# Shaping an antibody interface on ArdA

The target was the antirestriction protein ArdA from Pyruvatibacter mobilis. Its site spanned helices and loops, mixing aromatic side chains, charged residues and a glycine-rich stretch.

Target sequence: MDAAGDYDLEAFIKGYLDALFFTNTGEEDDALPAGATVDDFAPETAALIRTDCTRFVADHGNLLVMAERWAEAKGFTYTAEQAGIDLWFTRNGHGVGYWDRGLGPLGDVLADLCGYGTEYPPLDPYVGDDGNVYLF

Starting antibody Fv: VH: QVHLQQSGAELMKPGASVKISCKATGYNFRLYTMEWVKQRPGHGLEWLGEILSYDNSIHYNEKFKGKATFTTDTSSNTAYMQLSSLTSEDSAVYYCSRTEYYRIMAYWGQGTSVTVSS VL: DIVMTQATPSIPVTPGESVSISCRSNKSLEFGPGKSSLYWFLQRPGQSPRLLIFRASERASGVPDRFSGSGSGTAFTLRISRVEAADVGIYFCLQNWDLPKTFGAGTKLELK

In silico complex, binder last:
Amino acid sequence: MDAAGDYDLEAFIKGYLDALFFTNTGEEDDALPAGATVDDFAPETAALIRTDCTRFVADHGNLLVMAERWAEAKGFTYTAEQAGIDLWFTRNGHGVGYWDRGLGPLGDVLADLCGYGTEYPPLDPYVGDDGNVYLF
Amino acid sequence: QVHLQQSGAELMKPGASVKISCKATGYNFRLYTMEWVKQRPGHGLEWLGEILSYDNSIHYNEKFKGKATFTTDTSSNTAYMQLSSLTSEDSAVYYCSRTEYYRIMAYWGQGTSVTVSS
Amino acid sequence: DIVMTQATPSIPVTPGESVSISCRSNKSLEFGPGKSSLYWFLQRPGQSPRLLIFRASERASGVPDRFSGSGSGTAFTLRISRVEAADVGIYFCLQNWDLPKTFGAGTKLELK
């Protein structure tokens, strides 16, 4: 019943990717051109993204399930897709993330897994000379 | 630099509605939670709730649910709060405030005074 | 709702003194060892509030190091060393442990 393997990894990855592209396209100084998609990733970029999300869910899936239950008890929904969005936001220091979603203490615990000095530091996308998107 | 510019003071009749604006500049509006706070003389500060434009996430303080309604207009980088069915209890200064990376309510608008009189 | 209590409504102070302002919650704000979801704000006369301290002990950008926060769980202290005239105003604590976010009633710092 509490197996982390039941957590919706694909929804999590979808949310993470949506946040990645949202924060890096549409502004004049954004790192990626308008219309950038997963098809623009270098193979190692796609692999890194899947590895980070898979590891986060494997290592912390119990916290993510507890966050879903906390939200439900408070009368709102916190999905795997929203949790994926928040990994990208939190690791990159945006103005919202796990700590500000109404998840009680779980939000601050999840937030402290991210950022400089953790296993999930900030990542900056860029377009390489070959036209592929990389993370650094 | 981050700046939050709120609309001007409002003098209102009981039973009316008012809409307060908060225009944001100097940052990516959609990526930061906008908070609303009420300040009455002698009653301190009360959190009304928050809105994130990115995914339309809204949390209301249950005490103000139905009284306050939050919206945003991303084309103008403006957050709005509407207060309905005004009473004298709604007379206050209302602030918008932006959170930033663990720094809850890091930036504040200048406040909007609402006065409800008969 | 989590109740935040600032028992002292006003503290008179002489410039150059050090002062401590207390805040208590009726529920633990701890989310990890030594980590609490507690925030301090200053509102100077005629101004909007300004964030001073986040997560009980971390200074916000541009806040002088004579401001320090301490405490965890249910009891918190904001310390101001070498008080200056510009430090006059009302100090509020805020919890973000649970919704709704709630403020203390404030402690006014006044010059003697």
């Amino acid at each position: 019943m509490d197996a982390a393997g039941d957590y919706d990894l694909e929804a999590f990855i979808k949310g993470y990717l949506d946040a990645l592209f949202f924060t890096n396209t549409g502004e004049e100084d954004d790192a990626l051109p308008a219309g950038a998609t997963v098809d623009d990733f270098a193979p190692e970029t796609a692999a890194l993204i899947r590895t980070d999300c898979t590891r986060f869910v494997a290592d912390h899936g119990n916290l993510l399930v507890m966050a879903e239950r906390w939200a439900e008890a408070k009368g709102f929904t916190y999905t795997a897709e929203q949790a994926g969005i928040d990994l990208w936001f939190t690791r990159n220091g945006h103005g919202v993330g796990y700590w500000d979603r109404g998840l009680g203490p779980l939000g601050d615990v999840l937030a402290d897994l991210c950022g400089y000095g953790t296993e999930y530091p900030p990542l900056d996308p860029y377009v390489g000379d070959d036209g592929n998107v990389y993370l650094f | 630099q981050v700046h939050l510019q709120q609309s001007g003071a409002e003098l209102m009749k009981p039973g009316a509605s008012v809409k307060i604006s908060c225009k944001a500049t100097g940052y990516n509006f959609r990526l930061y939670t906008m908070e609303w706070v009420k300040q009455r003389p002698g009653h301190g500060l009360e959190w009304l709730g928050e809105i994130l434009s990115y995914d339309n996430s809204i949390h209301y303080n249950e005490k103000f649910k139905g009284k306050a309604t939050f919206t945003t207009d991303t084309s103008s980088n403006t957050a709005y709060m509407q207060l309905s069915s005004l009473t004298s209890e709604d007379s206050a200064v209302y602030y918008c405030s932006r959170t930033e990376y663990y720094r809850i309510m890091a930036y504040w608008g200048q406040g909007t005074s609402v006065t409800v009189s008969s | 709702d989590i109740v935040m209590t600032q028992a002292t409504p006003s503290i008179p102070v002489t410039p150059g003194e050090s002062v401590s302002i207390s805040c208590r919650s009726n529920k633990s704000l701890e989310f990890g060892p030594g980590k609490s979801s507690l925030y301090w704000f200053l509102q100077r006369p005629g101004q909007s509030p300004r964030l001073l301290i986040f997560r009980a002990s971390e200074r916000a950008s541009g806040v002088p190091d004579r401001f320090s926060g301490s405490g965890s769980g249910t009891a918190f202290t904001l310390r101001i060393s070498r008080v200056e005239a510009a430090d006059v105003g009302i100090y509020f604590c805020l919890q973000n442990w649970d919704l709704p976010k709630t403020f203390g009633a404030g402690t006014k710092l006044e010059l003697k």

Every structure and outcome described here came from computation, and none was measured. Binder residues are marked VH or VL and numbered sequentially along each chain, without an antibody numbering scheme.

## The VL loops

Step 1 combined VL Trp97→Gly and VL Leu99→Arg in CDR-L3, and the design ranked far worse than the start. The tryptophan had rested against ArdA Trp70 and Pro105, and the leucine against ArdA Gly102. No reliable pose emerged afterward, so lost aromatic packing and the new charge both remained possible causes.

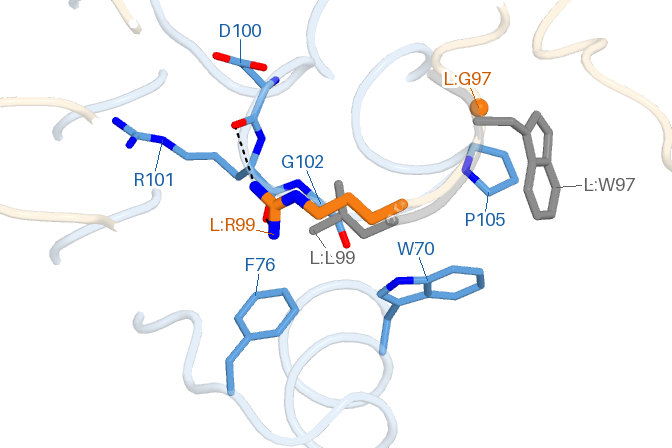
VL Trp97→Gly and Leu99→Arg near ArdA Trp70, Gly102 and Pro105, with old side chains gray, new ones orange and target residues blue. Here and below, any dashes link polar atoms that lie close in one sampled model; the description keeps to bonds found in a majority of the models.

In step 2, VL Arg55→Tyr in CDR-L2 and VL Lys101→Ser in CDR-L3 made predicted binding much weaker. The arginine had formed salt bridges with ArdA Asp108 and Asp112, and the lysine with ArdA Asp100. The variant could not be placed confidently, plausibly because these acidic residues had lost positive partners.

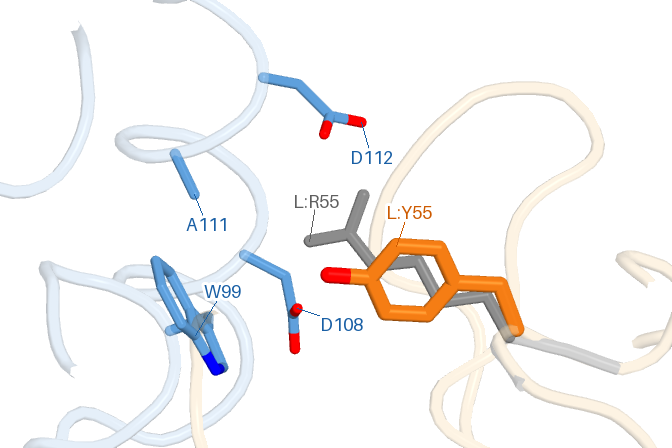
VL Arg55→Tyr, laid onto the earlier pose, near ArdA Asp108 and Asp112.

## Hydrophobic contacts across both chains

Step 3 paired VH Leu31→Phe in CDR-H1 with VL Phe31→Asn in CDR-L1 and was predicted to be strongly deleterious. The leucine had nestled against ArdA Phe22, Thr23 and Phe89, while VL Phe31 had covered ArdA Pro105, Asp108 and Val109. The pose became uncertain, perhaps through crowding at the first patch or lost nonpolar surface at the second.

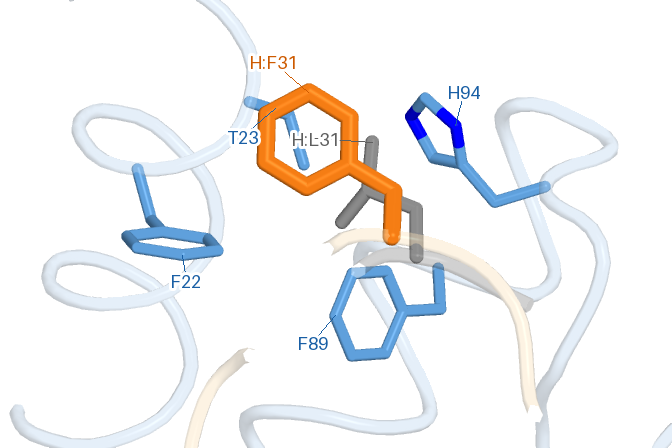
VH Leu31→Phe near ArdA Phe22, Thr23 and Phe89.

Step 4, VH Tyr102→Phe in CDR-H3, was predicted to be neutral. The ring still met ArdA Trp99 and Ala111, but removing the hydroxyl removed a hydrogen bond to that alanine's backbone. The salt bridge from VL Lys101 to ArdA Asp100 also disappeared, suggesting that neither bond was essential. The start remained the current lead.

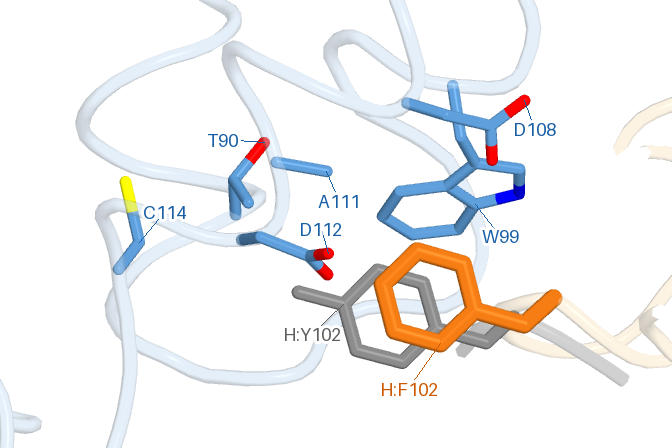
VH Tyr102→Phe beside ArdA Trp99 and Ala111.

With VH Tyr54→Phe in CDR-H2 and VL Phe31→Asn, step 5 ranked far worse. The tyrosine had lain against ArdA Phe22, Ile85 and Phe89, and the variant gave no trustworthy pose. Because the VH edit preserved a ring, suspicion fell on the asparagine shared with step 3, although it was never tested alone.

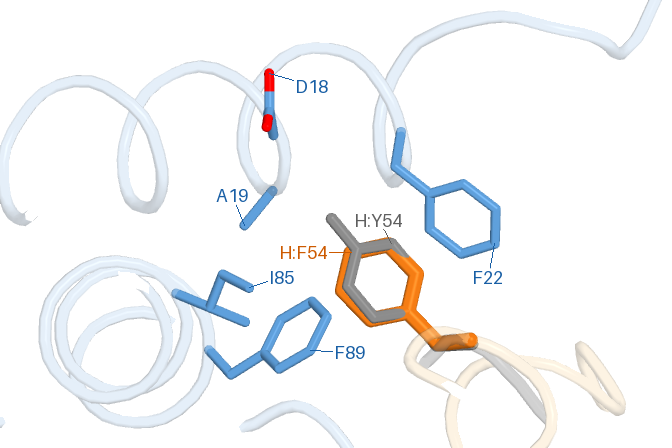
VH Tyr54→Phe near ArdA Phe22, Ile85 and Phe89.

## Around ArdA Trp99, Asp100 and Arg101

Step 6 introduced VH Ser57→Asn in CDR-H2 and VH Thr99→Ser in CDR-H3, and the modelled interaction got stronger. VH Ser57 had hydrogen-bonded to ArdA Arg101, whereas the asparagine only grazed ArdA Asp100 and Arg101. VH Ser99 settled against ArdA Trp99, which the threonine had scarcely reached. Dropping a methyl group may have allowed a closer fit, but neither edit was isolated. Both were carried forward.

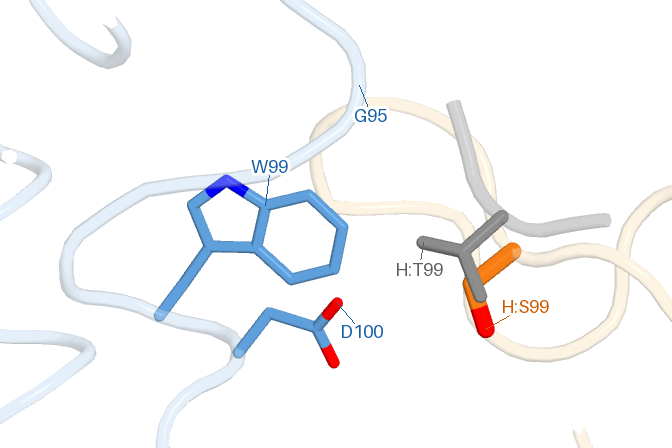
VH Thr99→Ser beside ArdA Gly95, Trp99 and Asp100.

In step 7, VH His59→Trp in CDR-H2 ranked far worse than the current lead. The histidine had sat against ArdA Phe76 and Arg101. The larger indole may not have fitted there, though the resulting pose was too uncertain to show this.

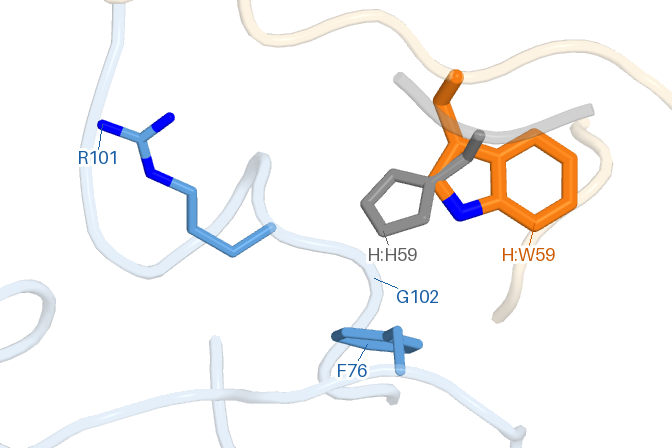
VH His59→Trp near ArdA Phe76 and Arg101.

Step 8, VH Tyr32→Arg in CDR-H1 with VH Asn57→Tyr, was predicted to be very harmful. The arginine kept the old contact with ArdA Gly95, and the new tyrosine leaned on ArdA Arg101. Elsewhere, VH Ser99 and Ile104 lost their packing against ArdA Trp99, which may have outweighed a new backbone hydrogen bond between VH Tyr101 and that tryptophan.

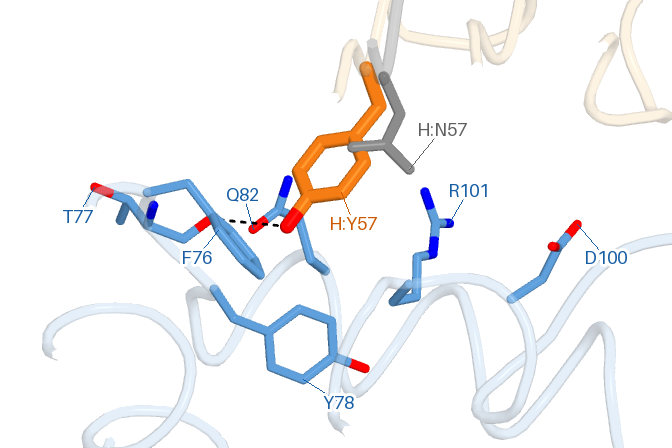
VH Asn57→Tyr near ArdA Phe76, Asp100 and Arg101.

## The patch at ArdA Phe22 and Phe89

Step 9 joined VH Leu31→Trp to VL Ser37→Thr in CDR-L1, and predicted binding was far weaker. The leucine had fitted against this aromatic patch while its backbone hydrogen-bonded to ArdA Gly95 and Val96; the serine had only brushed ArdA Asp108. No dependable pose remained. As in step 3, a bulky ring at VH position 31 was a plausible but unproven cause.

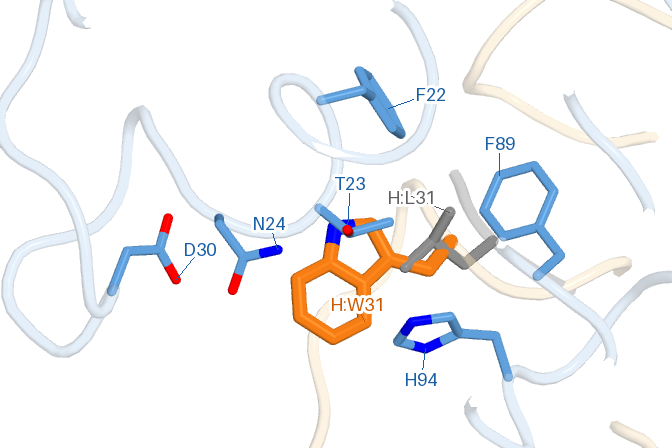
VH Leu31→Trp near ArdA Phe22, Thr23 and Phe89.

VH Leu52→Phe and VH Tyr54→Leu, both in CDR-H2, made the modelled interaction much weaker in step 10. The original leucine had contacted ArdA Val96, and the tyrosine the aromatic patch. The variant's placement was unresolved, hinting that shape mattered here as well as hydrophobicity.

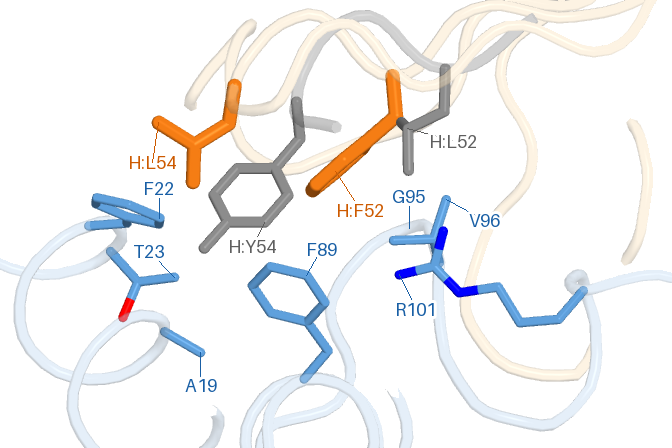
VH Leu52→Phe and Tyr54→Leu near ArdA Phe22, Phe89 and Val96.

Step 11 combined VH Tyr54→Met with VH Tyr101→Leu in CDR-H3 and ranked worse. Methionine still reached ArdA Phe22 and Phe89 but lost Ile85. The leucine met ArdA Trp99 instead of Gly93, while VH Ser99 and Tyr102 lost their packing against that tryptophan, and the latter against ArdA Ala111 too. Either loop could have been responsible.

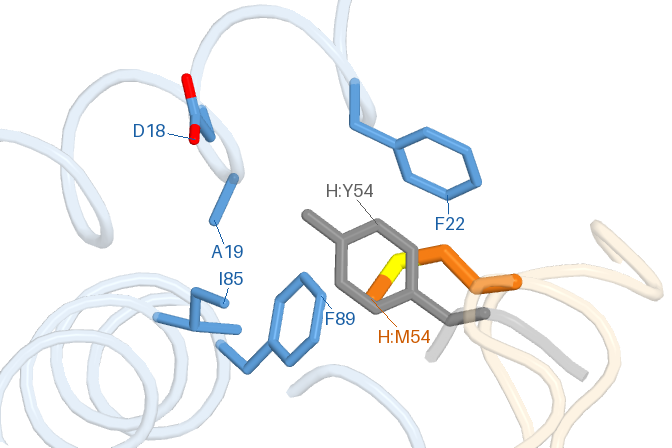
VH Tyr54→Met beside ArdA Phe22, Ile85 and Phe89.

## CDR-L1 and CDR-H3

In step 12, VL Phe31→Tyr left the ranking about the same. The ring still covered ArdA Pro105, Asp108 and Val109, so the hydroxyl appeared tolerated, although VL Arg55 lost its salt bridge to ArdA Asp108. The design from step 6 stayed the current lead.

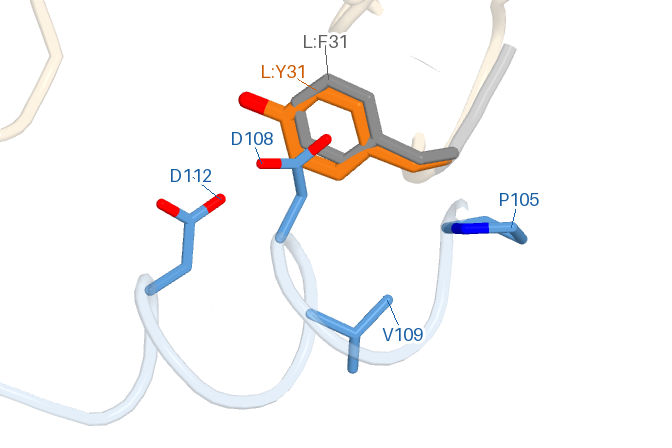
VL Phe31→Tyr beside ArdA Pro105, Asp108 and Val109.

Step 13 paired VH Tyr101→Arg with VL Phe31→Tyr and was predicted to be beneficial. Where VH Tyr101 had touched ArdA Gly93, the arginine lay against ArdA Trp99 and hydrogen-bonded to the target backbone at Thr90, Ala111 and Cys114. Arginine's long chain ends in a guanidinium group, well suited to clustered carbonyl oxygens.

VL Tyr31 retained ArdA Pro105 and Asp108, and VL Asp98 gained contact with ArdA Trp70. VH Ser99 and Tyr102 lost their packing against ArdA Trp99, and the latter its hydrogen bond to ArdA Ala111. Since the VL edit alone had been neutral, the arginine probably supplied the gain. Both edits entered the current lead.

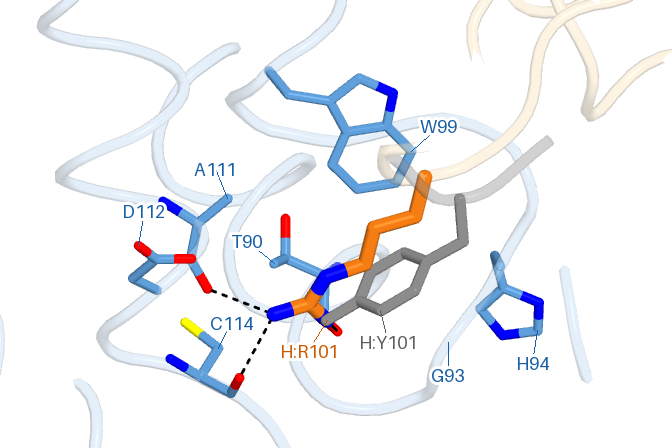
VH Tyr101→Arg among ArdA Thr90, Trp99, Ala111 and Cys114.

With VH Arg103→Gly in CDR-H3, step 14 made predicted binding stronger. This arginine had made no consistent target contact, and the glycine only skimmed ArdA Trp99. Elsewhere, VH Asn57 gained a hydrogen bond to the backbone of ArdA Asp100, VH Glu100 gained a backbone hydrogen bond to ArdA Trp99, and VH Tyr102 met ArdA Asp108. VH Glu35 and Glu50 no longer sat close to the like charge of ArdA Asp100, though VH Tyr54 lost ArdA Ile85. A small, flexible residue may have let the interface settle differently. The edit was kept.

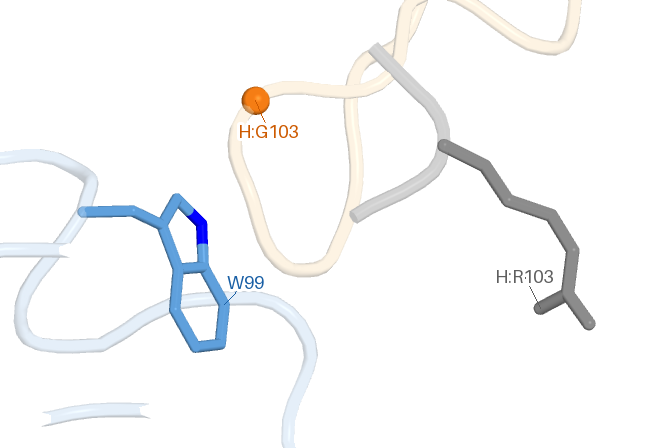
VH Arg103→Gly near ArdA Trp99, with the old binder laid onto the new pose.

## CDR-H2 and CDR-H3

Step 15, VH Tyr54→Trp with VH Arg101→Val, ranked worse than the current lead. Tryptophan kept ArdA Phe22 and Phe89 and added Ile85. Valine still touched ArdA Trp99, but its nonpolar side chain could not replace arginine's hydrogen bonds, and VH Asn57 also lost its bond to ArdA Asp100. These polar losses offered a likely explanation, although the edits were not separated.

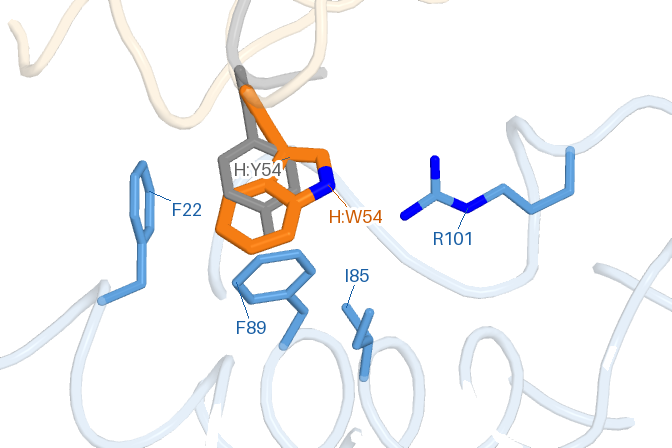
VH Tyr54→Trp near ArdA Phe22, Ile85 and Phe89.

## The whole interface

The best design came from step 14 and ranked far better than the start, with a confidently predicted interface. It carried VH Ser57→Asn, Thr99→Ser, Tyr101→Arg and Arg103→Gly, together with VL Phe31→Tyr.

Final sequence: VH: QVHLQQSGAELMKPGASVKISCKATGYNFRLYTMEWVKQRPGHGLEWLGEILSYDNNIHYNEKFKGKATFTTDTSSNTAYMQLSSLTSEDSAVYYCSRSERYGIMAYWGQGTSVTVSS VL: DIVMTQATPSIPVTPGESVSISCRSNKSLEYGPGKSSLYWFLQRPGQSPRLLIFRASERASGVPDRFSGSGSGTAFTLRISRVEAADVGIYFCLQNWDLPKTFGAGTKLELK

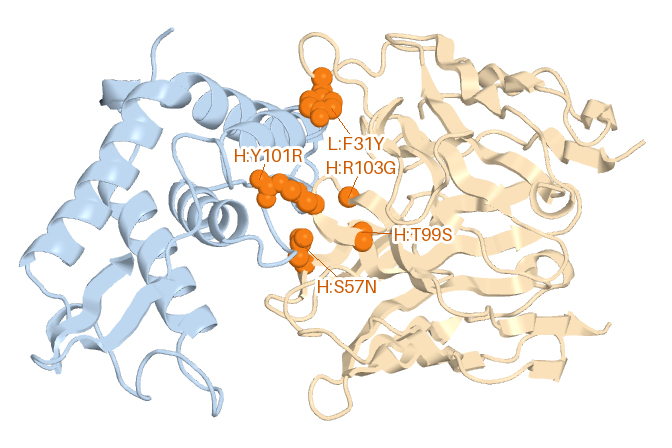
The final complex, with ArdA pale blue, the binder pale orange and side chains that differ from the start as orange spheres.

In CDR-H3, the predictions favored arginine at VH 101, reaching the target backbone beside ArdA Trp99, with tyrosine at VH 102 and glycine at VH 103. Phenylalanine at VH 102 was tolerated in the starting design, and VH Asn57 and Ser99 were favored as a pair.

Around this center, the preferred designs kept VH Leu31 and Tyr54 on ArdA Phe22 and Phe89, an aromatic ring at VL 31 on ArdA Pro105, and VL Trp97 on ArdA Trp70. Positive VL Lys35 and Arg55 faced ArdA Asp112, while negative VH Asp55 and VL Asp98 faced ArdA Arg101 and Lys74, respectively.

The predictions argued most directly against tryptophan at VH 59. On the less certain evidence of paired edits, they also disfavored large rings at VH 31, replacing VH Tyr54, aliphatic residues at VH 101, and stripping the VL loops of their contacting rings or positive charges.